Side-chain swaps in an antibody Fv against a YdhG-like protein

The target is a bacterial YdhG-like domain-containing protein (residues unprefixed): MPKTVQALLEDIRLLGEEQFQVVEAVRELVKKTIKPLSEEVKYGGILFSSGVAFGGVFAYKEHISVEFSHGAKIKDEAGFLEGTGKGRRHIKLRNLGELSAKKLAKYFPLALAAAKGGA

The starting Fv (heavy chain H:, light chain L:, each numbered sequentially): VH: EVQLVESGGDLVKPGGSLKLSCAASGFTFDDYAISWVRQTPDKRLEWVATIGAGSFYKYYPDTVKGRFTISRDNAKNTLYLQMSSLKSEDTAMYYCTRSPVFPGEDDDYGRYWGQGTSVTVSS VL: NIMMTQSPSSLAVSAGEKVTMNCKSSQSEKDFFTGEINIAWYQQKPGQSPKLLIYWVDDRFSGVPDRFTGSGSGTDFTLTISSVQTEDLAVYYCHQADDNGVTTFGGGTKLEIK

The predicted pose of the binder on its target:
């Protein structure tokens, strides 16, 4: 059966309260930045789309990973993208402060543009 | 050093049950998807089950769905495969293997395999 | 379910020769999230566990010699060994994951050195 966003969030809270708070902060930030936004649970995380899938958020034991499906196409002037694959890039968050410190809000519009085939 | 060590393989009769274990070390077990893959006597490789990081999802092929259950105990760094209603076609060497489902930086996708544990289903 | 068909099932060549082996999937599966095809090639030498050679169709895994090249698109994929070495004696498997994380291996191609 497909897992709902709410059900996944309950599982993430059991993993850790900080992981839950960071995931919720990421969700709030992407909702402010990208409109319209759709969320879907897949692969144990929350995938973000706006006409096209462009990113997602995944909870781990010691961090949260924000994934960008076409992150390799992003001109990463700030230099916070991690990853070596053909298309995917990510930013690891270990606490709430890192959302701002790693400039996460700048990456969501760039990730959407990259997924749409933009430069 | 990443290590995966399978155990629990045995000779069982058709219709029987068996539980396999995979002990993991050298990495943050909780953060990886882990799979069981089997190699049948004719050397074919068949994926058997995957469990996601944090146990947030499990997947099985139709050939074993309903008969096999994958699980993990993250406190013990151990992966399990509970097999029931065993058939002769389940005879194989069973491997556990580590793969990130959505790795951000990891290029060792499918690099780490255990040595396997042998399961024989025979009358 | 995706079916993966490899050909040939076996071949024998002399050291230094070029080898090509093929893998055909029953469906073209792009990763929903990234749009990339998750085709991998594994090498299994006698008495060993499988080892990753190629992933995402044509990306060589770290430490894999340049003589190994992956290629292909759609449903048709190829592993090429440009100049076979004696240590390349192995069975080679292709592998694909579908959008639900279900994975399938091909039947294998056995490479022998004359």
């Amino acid at each position: 059966m497909p897992k709902t966003v709410q059900a996944l969030l309950e599982d993430i809270r059991l993993l850790g309260e900080e992981q839950f708070q960071v995931v919720e902060a990421v969700r709030e930030l992407v909702k402010k930045t990208i409109k319209p936004l759709s969320e879907e649970v897949k692969y144990g995380g929350i995938l973000f789309s706006s006409g096209v899938a462009f990113g997602g958020v995944f909870a781990y034991k010691e961090h949260i990973s924000v994934e960008f499906s076409h992150g390799a196409k992003i001109k990463d002037e700030a230099g916070f993208l991690e990853g070596t694959g053909k298309g995917r890039r990510h930013i690891k968050l270990r606490n709430l402060g890192e959302l701002s410190a790693k400039k996460l809000a700048k990456y969501f519009p760039l990730a959407l543009a990259a997924a749409k085939g933009g430069a | 050093e990443v290590q995966l060590v399978e155990s629990g393989g045995d000779l069982v009769k058709p219709g029987g049950s068996l539980k396999l274990s995979c002990a993991a070390s050298g990495f943050t077990f909780d953060d990886y998807a882990i799979s069981w893959v089997r190699q049948t006597p004719d050397k074919r490789l068949e994926w058997v089950a995957t469990i996601g990081a944090g146990s947030f999802y499990k997947y099985y092929p139709d050939t074993v769905k309903g008969r096999f259950t994958i699980s993990r105990d993250n406190a013990k760094n151990t992966l399990y495969l509970q097999m029931s209603s065993l058939k002769s076609e389940d005879t194989a060497m069973y491997y556990c293997t580590r793969s990130p489902v959505f790795p951000g930086e990891d290029d060792d996708y499918g690099r780490y395999w255990g040595q396997g544990t042998s399961v024989t289903v025979s009358s | 379910n995706i079916m993966m068909t490899q050909s040939p099932s076996s071949l024998a060549v002399s050291a230094g020769e070029k080898v090509t082996m093929n893998c055909k999937s029953s469906q073209s599966e792009k990763d929903f999230f990234t749009g990339e095809i998750n085709i991998a090639w594994y090498q299994q030498k006698p008495g060993q566990s499988p080892k990753l050679l190629i992933y995402w169709v044509d990306d060589r895994f770290s430490g894999v010699p340049d003589r190994f090249t992956g290629s292909g698109s759609g449903t048709d994929f190829t592993l090429t060994i440009s100049s076979v070495q004696t240590e390349d004696l192995a069975v080679y498997y292709c592998h694909q994951a579908d959008d639900n994380g279900v994975t399938t291996f091909g039947g294998g191609t056995k490479l022998e050195i004359k």

All structures and binding changes here are computed predictions, not experimental observations.

With L:T34D introduced, predicted affinity rises sharply. The threonine in CDR-L1 only grazes S69, H70 and R88, whereas aspartate settles against S69 and forms a salt bridge with R88. That charge pairing probably drives the gain, perhaps helped by new hydrogen bonding from H:D106 to T84. This mutant becomes the best design so far.

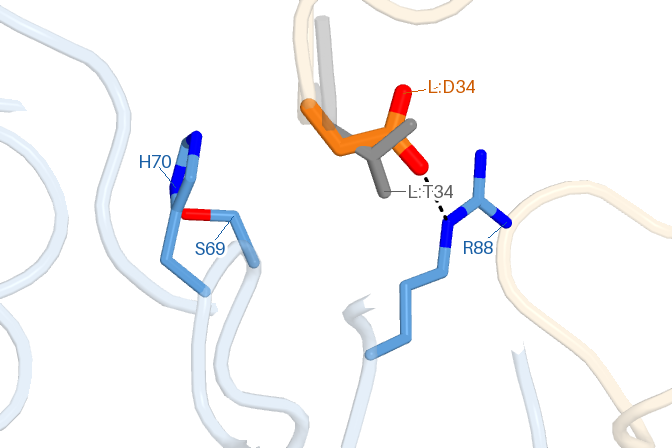
L:T34D beside S69, H70 and R88, with the old side chain gray, the new one orange and target residues blue. Each close-up shows one of several predicted models, with close polar atoms joined by dashes; a bond that most other predictions lack is treated as absent in the text.

H:F102L/L:F33V is predicted to be a strongly affinity-reducing change. L:F33 lies against L47, G55, E67, F68, S69 and R88, with a backbone hydrogen bond to S69; valine reaches only Y43 and R88. In CDR-H3, H:L102 keeps Y43 and trades R88 for F58. The missing light-chain ring looks the likelier cause, but the swaps are not separated here.

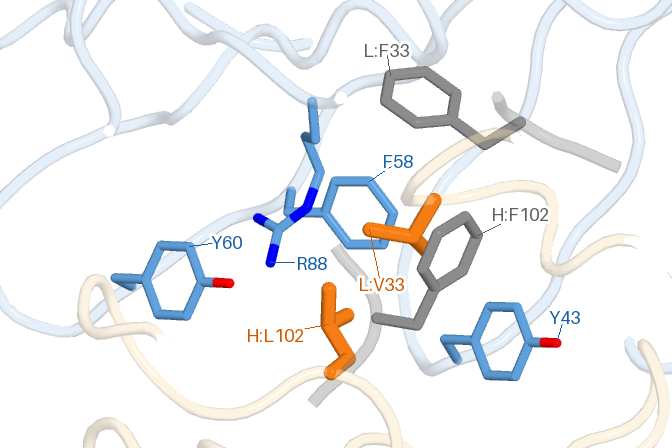
H:F102L/L:F33V with Y43, F58, Y60 and R88, the old binder overlaid on the new pose.

The H:D31I mutant is modelled to engage the target far less strongly than the best design so far. The CDR-H1 aspartate touches Y60 and hydrogen-bonds to the K61 backbone. Isoleucine has no polar group for that bond and merely brushes Y60 and H63. The neighbouring salt bridge from H:D30 to K61 also goes, suggesting that the aspartate helps position this loop.

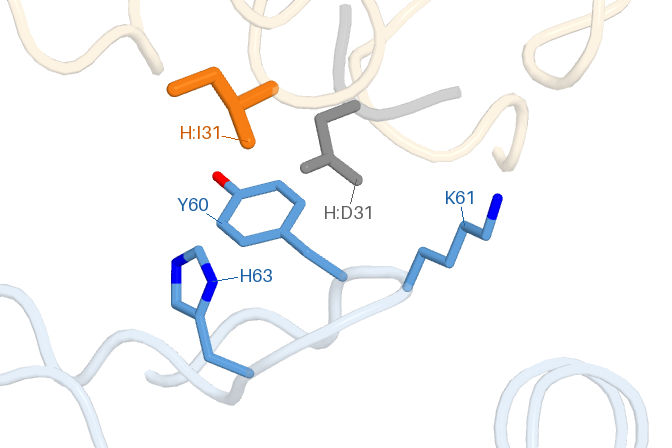
H:D31I with Y60, K61 and H63.

For H:D30N/L:G101N, the computed call is no real difference, and the pair is not kept. H:N30 still touches K61 but lacks the charge for a salt bridge, while L:N101 in CDR-L3 loses the glycine's backbone hydrogen bond to Y43. These bonds seem dispensable, unless something such as the new contact between H:Y109 and G85 compensates.

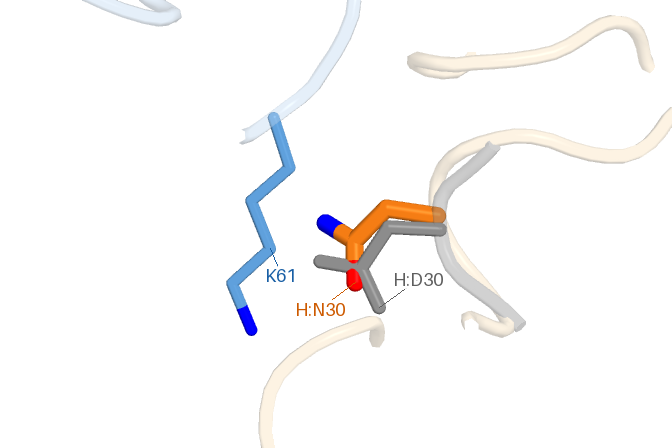
H:D30N beside K61.

With H:D31Y/L:F33Y in place, predicted affinity falls steeply. Before the swaps, H:D31 meets Y60 and K61, and L:F33 occupies the patch around L47, G55 and S69. The mutant cannot be placed reliably on the target, so there are no new contacts to explain the loss or assign it to either tyrosine.

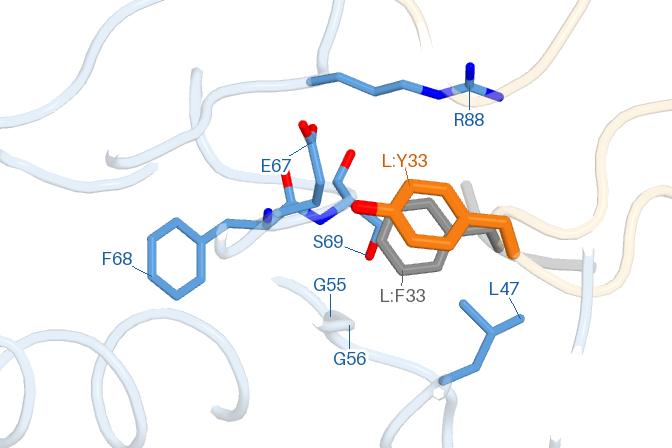
L:F33Y with L47, G55, G56, E67, F68, S69 and R88.

L:E36K is a swap expected to reduce affinity greatly. The CDR-L1 glutamate rests against K86, while lysine finds no lasting partner. A positive charge is probably unwelcome beside K86. Farther away, H:D30 loses K61 and H:D31 loses Y60.

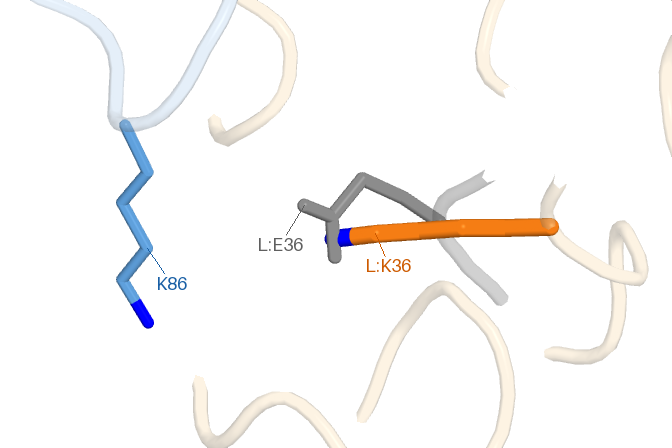
L:E36K beside K86.

The H:F56I mutant is predicted to bind much more weakly than the best design so far. This CDR-H2 phenylalanine spreads across the helix residues L8, D11, I12 and L15, touches G44, and makes a backbone hydrogen bond to K3. Isoleucine retains only L8. Hydrophobicity alone appears insufficient without the reach of the ring.

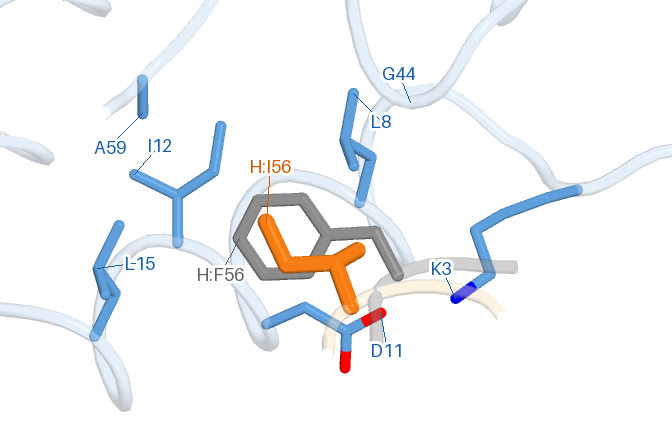
H:F56I with K3, L8, D11, I12, L15, G44 and A59.

For H:Y109E, the computed call is better. Neither residue at this CDR-H3 position holds a steady contact with the target, and H:D106 loses contacts with T84, so the contacts do not explain the gain. The swap is carried forward alongside L:T34D.

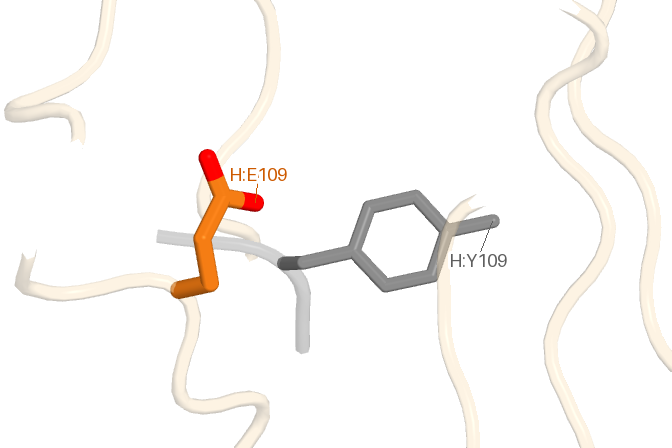
H:Y109E, the old binder overlaid on the new pose, with no target residue near enough to draw.

With L:F33Y introduced alone, predicted affinity falls. Tyrosine keeps L47, G55, S69 and R88 and makes a backbone hydrogen bond to S69, but gives up E67 and F68. The added hydroxyl may stop the ring from seating as closely as phenylalanine does.

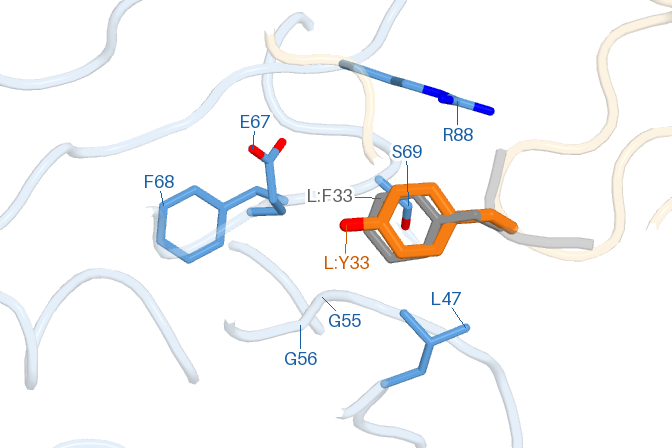
L:F33Y among L47, G55, G56, E67, F68, S69 and R88.

H:D31R/L:F33Y is modelled as a strongly affinity-reducing pair. Arginine loses the aspartate's hold on Y60 and K61 and brings a positive charge close to K92, while L:Y33 keeps most of the phenylalanine's contacts. The drop exceeds that of L:F33Y alone, which points to an added cost from H:D31R, plausibly the lost hydrogen bond together with repulsion.

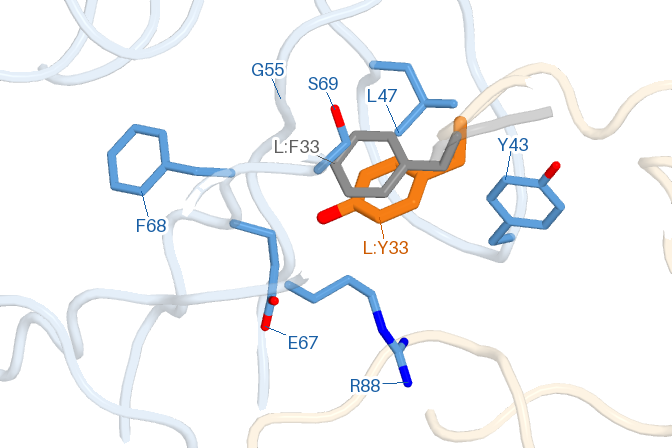
L:F33Y with Y43, L47, G55, E67, F68, S69 and R88.

The L:F33L mutant is expected to hold the target far less tightly than the best design so far. Leucine still meets G55, E67 and R88 and bonds to S69 through the backbone, but no longer reaches L47 or F68. Taken with valine and tyrosine, this suggests a site suited to a flat, unsubstituted ring.

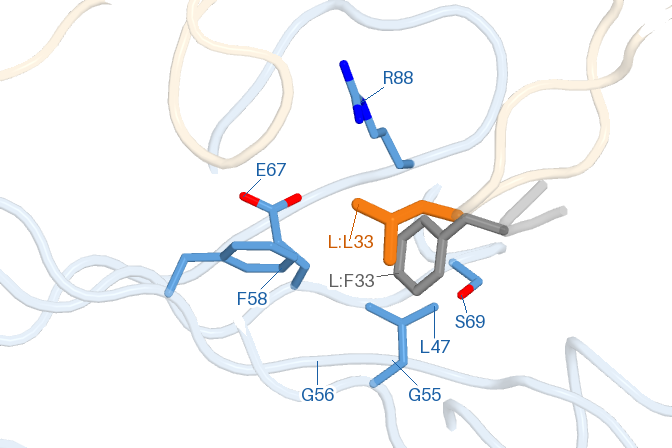
L:F33L with L47, G55, G56, F58, E67, S69 and R88.

For L:D34G, the predicted call is far worse. Glycine makes a backbone hydrogen bond to H70, but the contact with S69 and the salt bridge to R88 disappear. Aspartate now outperforms both threonine and glycine, supporting the idea that its charge matters.

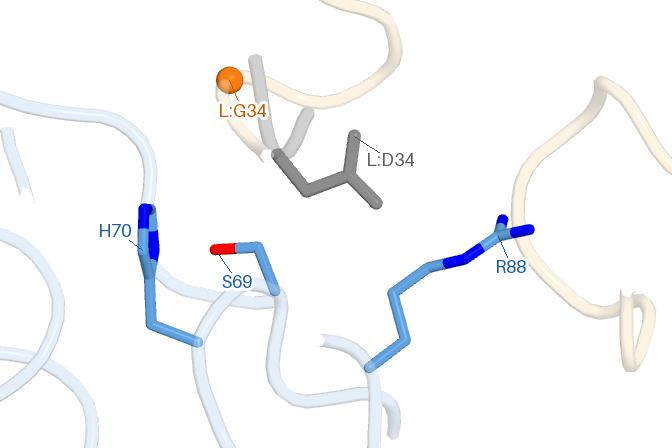
L:D34G beside S69, H70 and R88.

With H:Y57E/H:F102I introduced, computed affinity drops heavily. H:Y57 in CDR-H2 lies against Y43 and G44, whereas glutamate only skims K3. H:F102 meets Y43, F58 and R88, whereas isoleucine hardly reaches R88. H:F56 also loses K3, L8 and I12, so the disturbance seems to spread, though neither swap can be blamed alone.

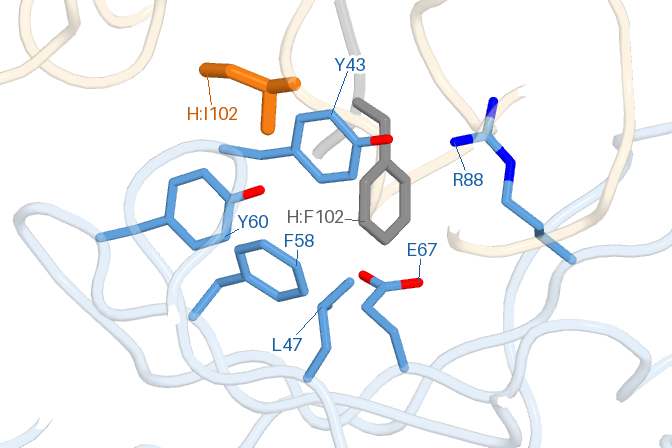
H:F102I with Y43, L47, F58, Y60, E67 and R88.

H:G54M/L:D99N is predicted to be an affinity-enhancing change. Where the CDR-H2 glycine has no stable contact, methionine reaches L15, Y60 and K61. In CDR-L3, asparagine keeps the aspartate's backbone hydrogen bonds to K42 and Y43. The new methionine packing may outweigh the contacts that H:D30 and H:D31 lose with Y60 and K61, but neither swap is tested alone. Both join the best design so far.

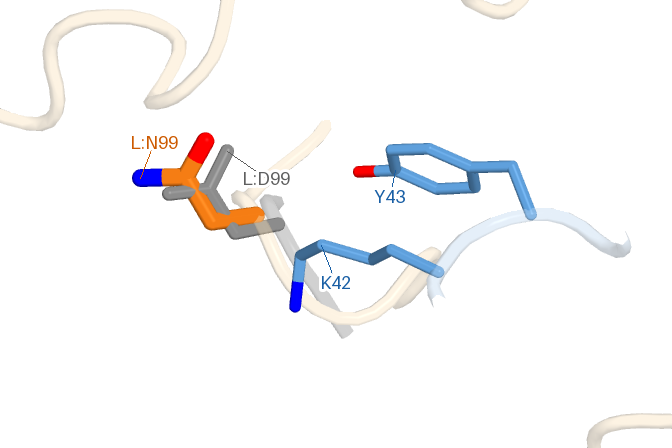
L:D99N beside K42 and Y43.

The H:F56N mutant is modelled to engage the target far more weakly than the best design so far. Small, polar asparagine only brushes K3, L8, D11 and G44, where phenylalanine covers the helix out to I12 and L15. H:A53 and H:M54 also come off Y60, so the ring may steady CDR-H2 as a whole.

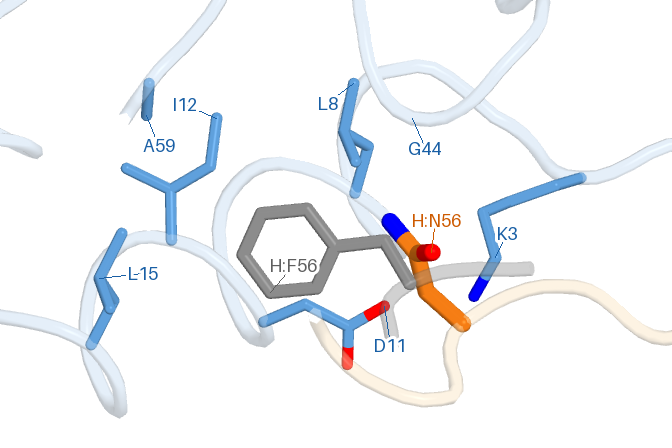
H:F56N with K3, L8, D11, I12, L15, G44 and A59.

For H:F102V, the computed call is about the same, and the swap is not kept. In this background phenylalanine leans only on Y43, and valine does likewise. A smaller hydrophobic side chain appears sufficient for that contact.

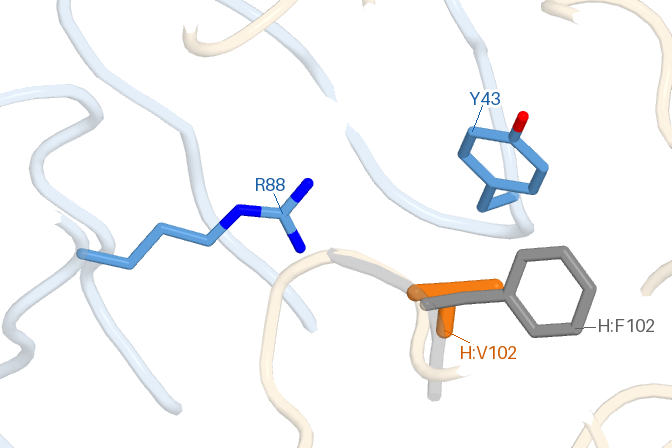
H:F102V beside Y43 and R88.

With H:F56H introduced, predicted affinity falls sharply. Histidine preserves the backbone hydrogen bond to K3 and the contact with G44, but loses L8, D11, I12 and L15, and H:M54 again leaves Y60 and K61. Although aromatic, its ring is probably too small and polar for this largely hydrophobic helix face.

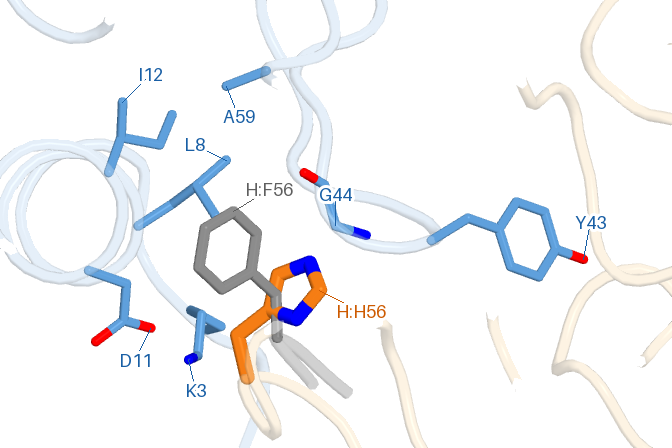
H:F56H with K3, L8, D11, I12, Y43, G44 and A59.

The best design overall carries H:G54M/H:Y109E/L:T34D/L:D99N and, with a confidently modelled interface, is predicted to bind far better than the start: VH: EVQLVESGGDLVKPGGSLKLSCAASGFTFDDYAISWVRQTPDKRLEWVATIGAMSFYKYYPDTVKGRFTISRDNAKNTLYLQMSSLKSEDTAMYYCTRSPVFPGEDDDEGRYWGQGTSVTVSS VL: NIMMTQSPSSLAVSAGEKVTMNCKSSQSEKDFFDGEINIAWYQQKPGQSPKLLIYWVDDRFSGVPDRFTGSGSGTDFTLTISSVQTEDLAVYYCHQADNNGVTTFGGGTKLEIK

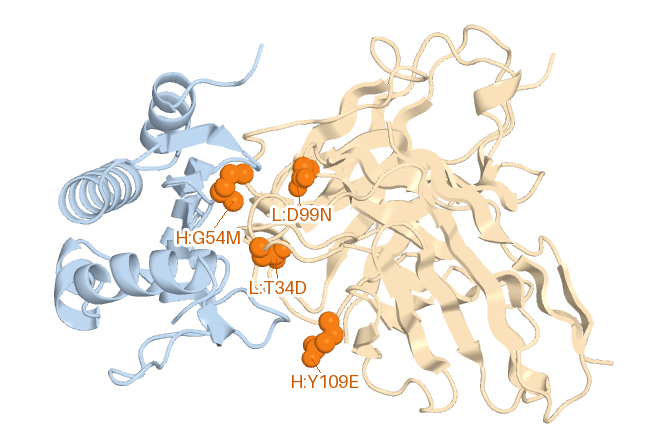
The final complex, with the target pale blue, the binder pale orange and the side chains that differ from the start as orange spheres.

Against this target, the predictions favor phenylalanine anchors at H:56, on the helix bearing L8, I12 and L15, and at L:33, among L47, G55 and E67 to S69. They also favor acidic side chains facing the target's basic loop, with aspartate at L:34 for R88 and glutamate at L:36 for K86. Methionine at H:54, reaching L15, Y60 and K61, is favored jointly with asparagine at L:99, and glutamate at H:109 helps for no evident structural reason. Aspartate at H:31 and tyrosine at H:57 are the safer choices, although H:D31 loses its contacts in the final design and H:Y57 is changed only in a pair. H:102 accepts phenylalanine or valine in the final background. The predictions argue against making either anchor smaller, aliphatic or more polar, removing the charge at L:34, or placing positive side chains near K86 or K92.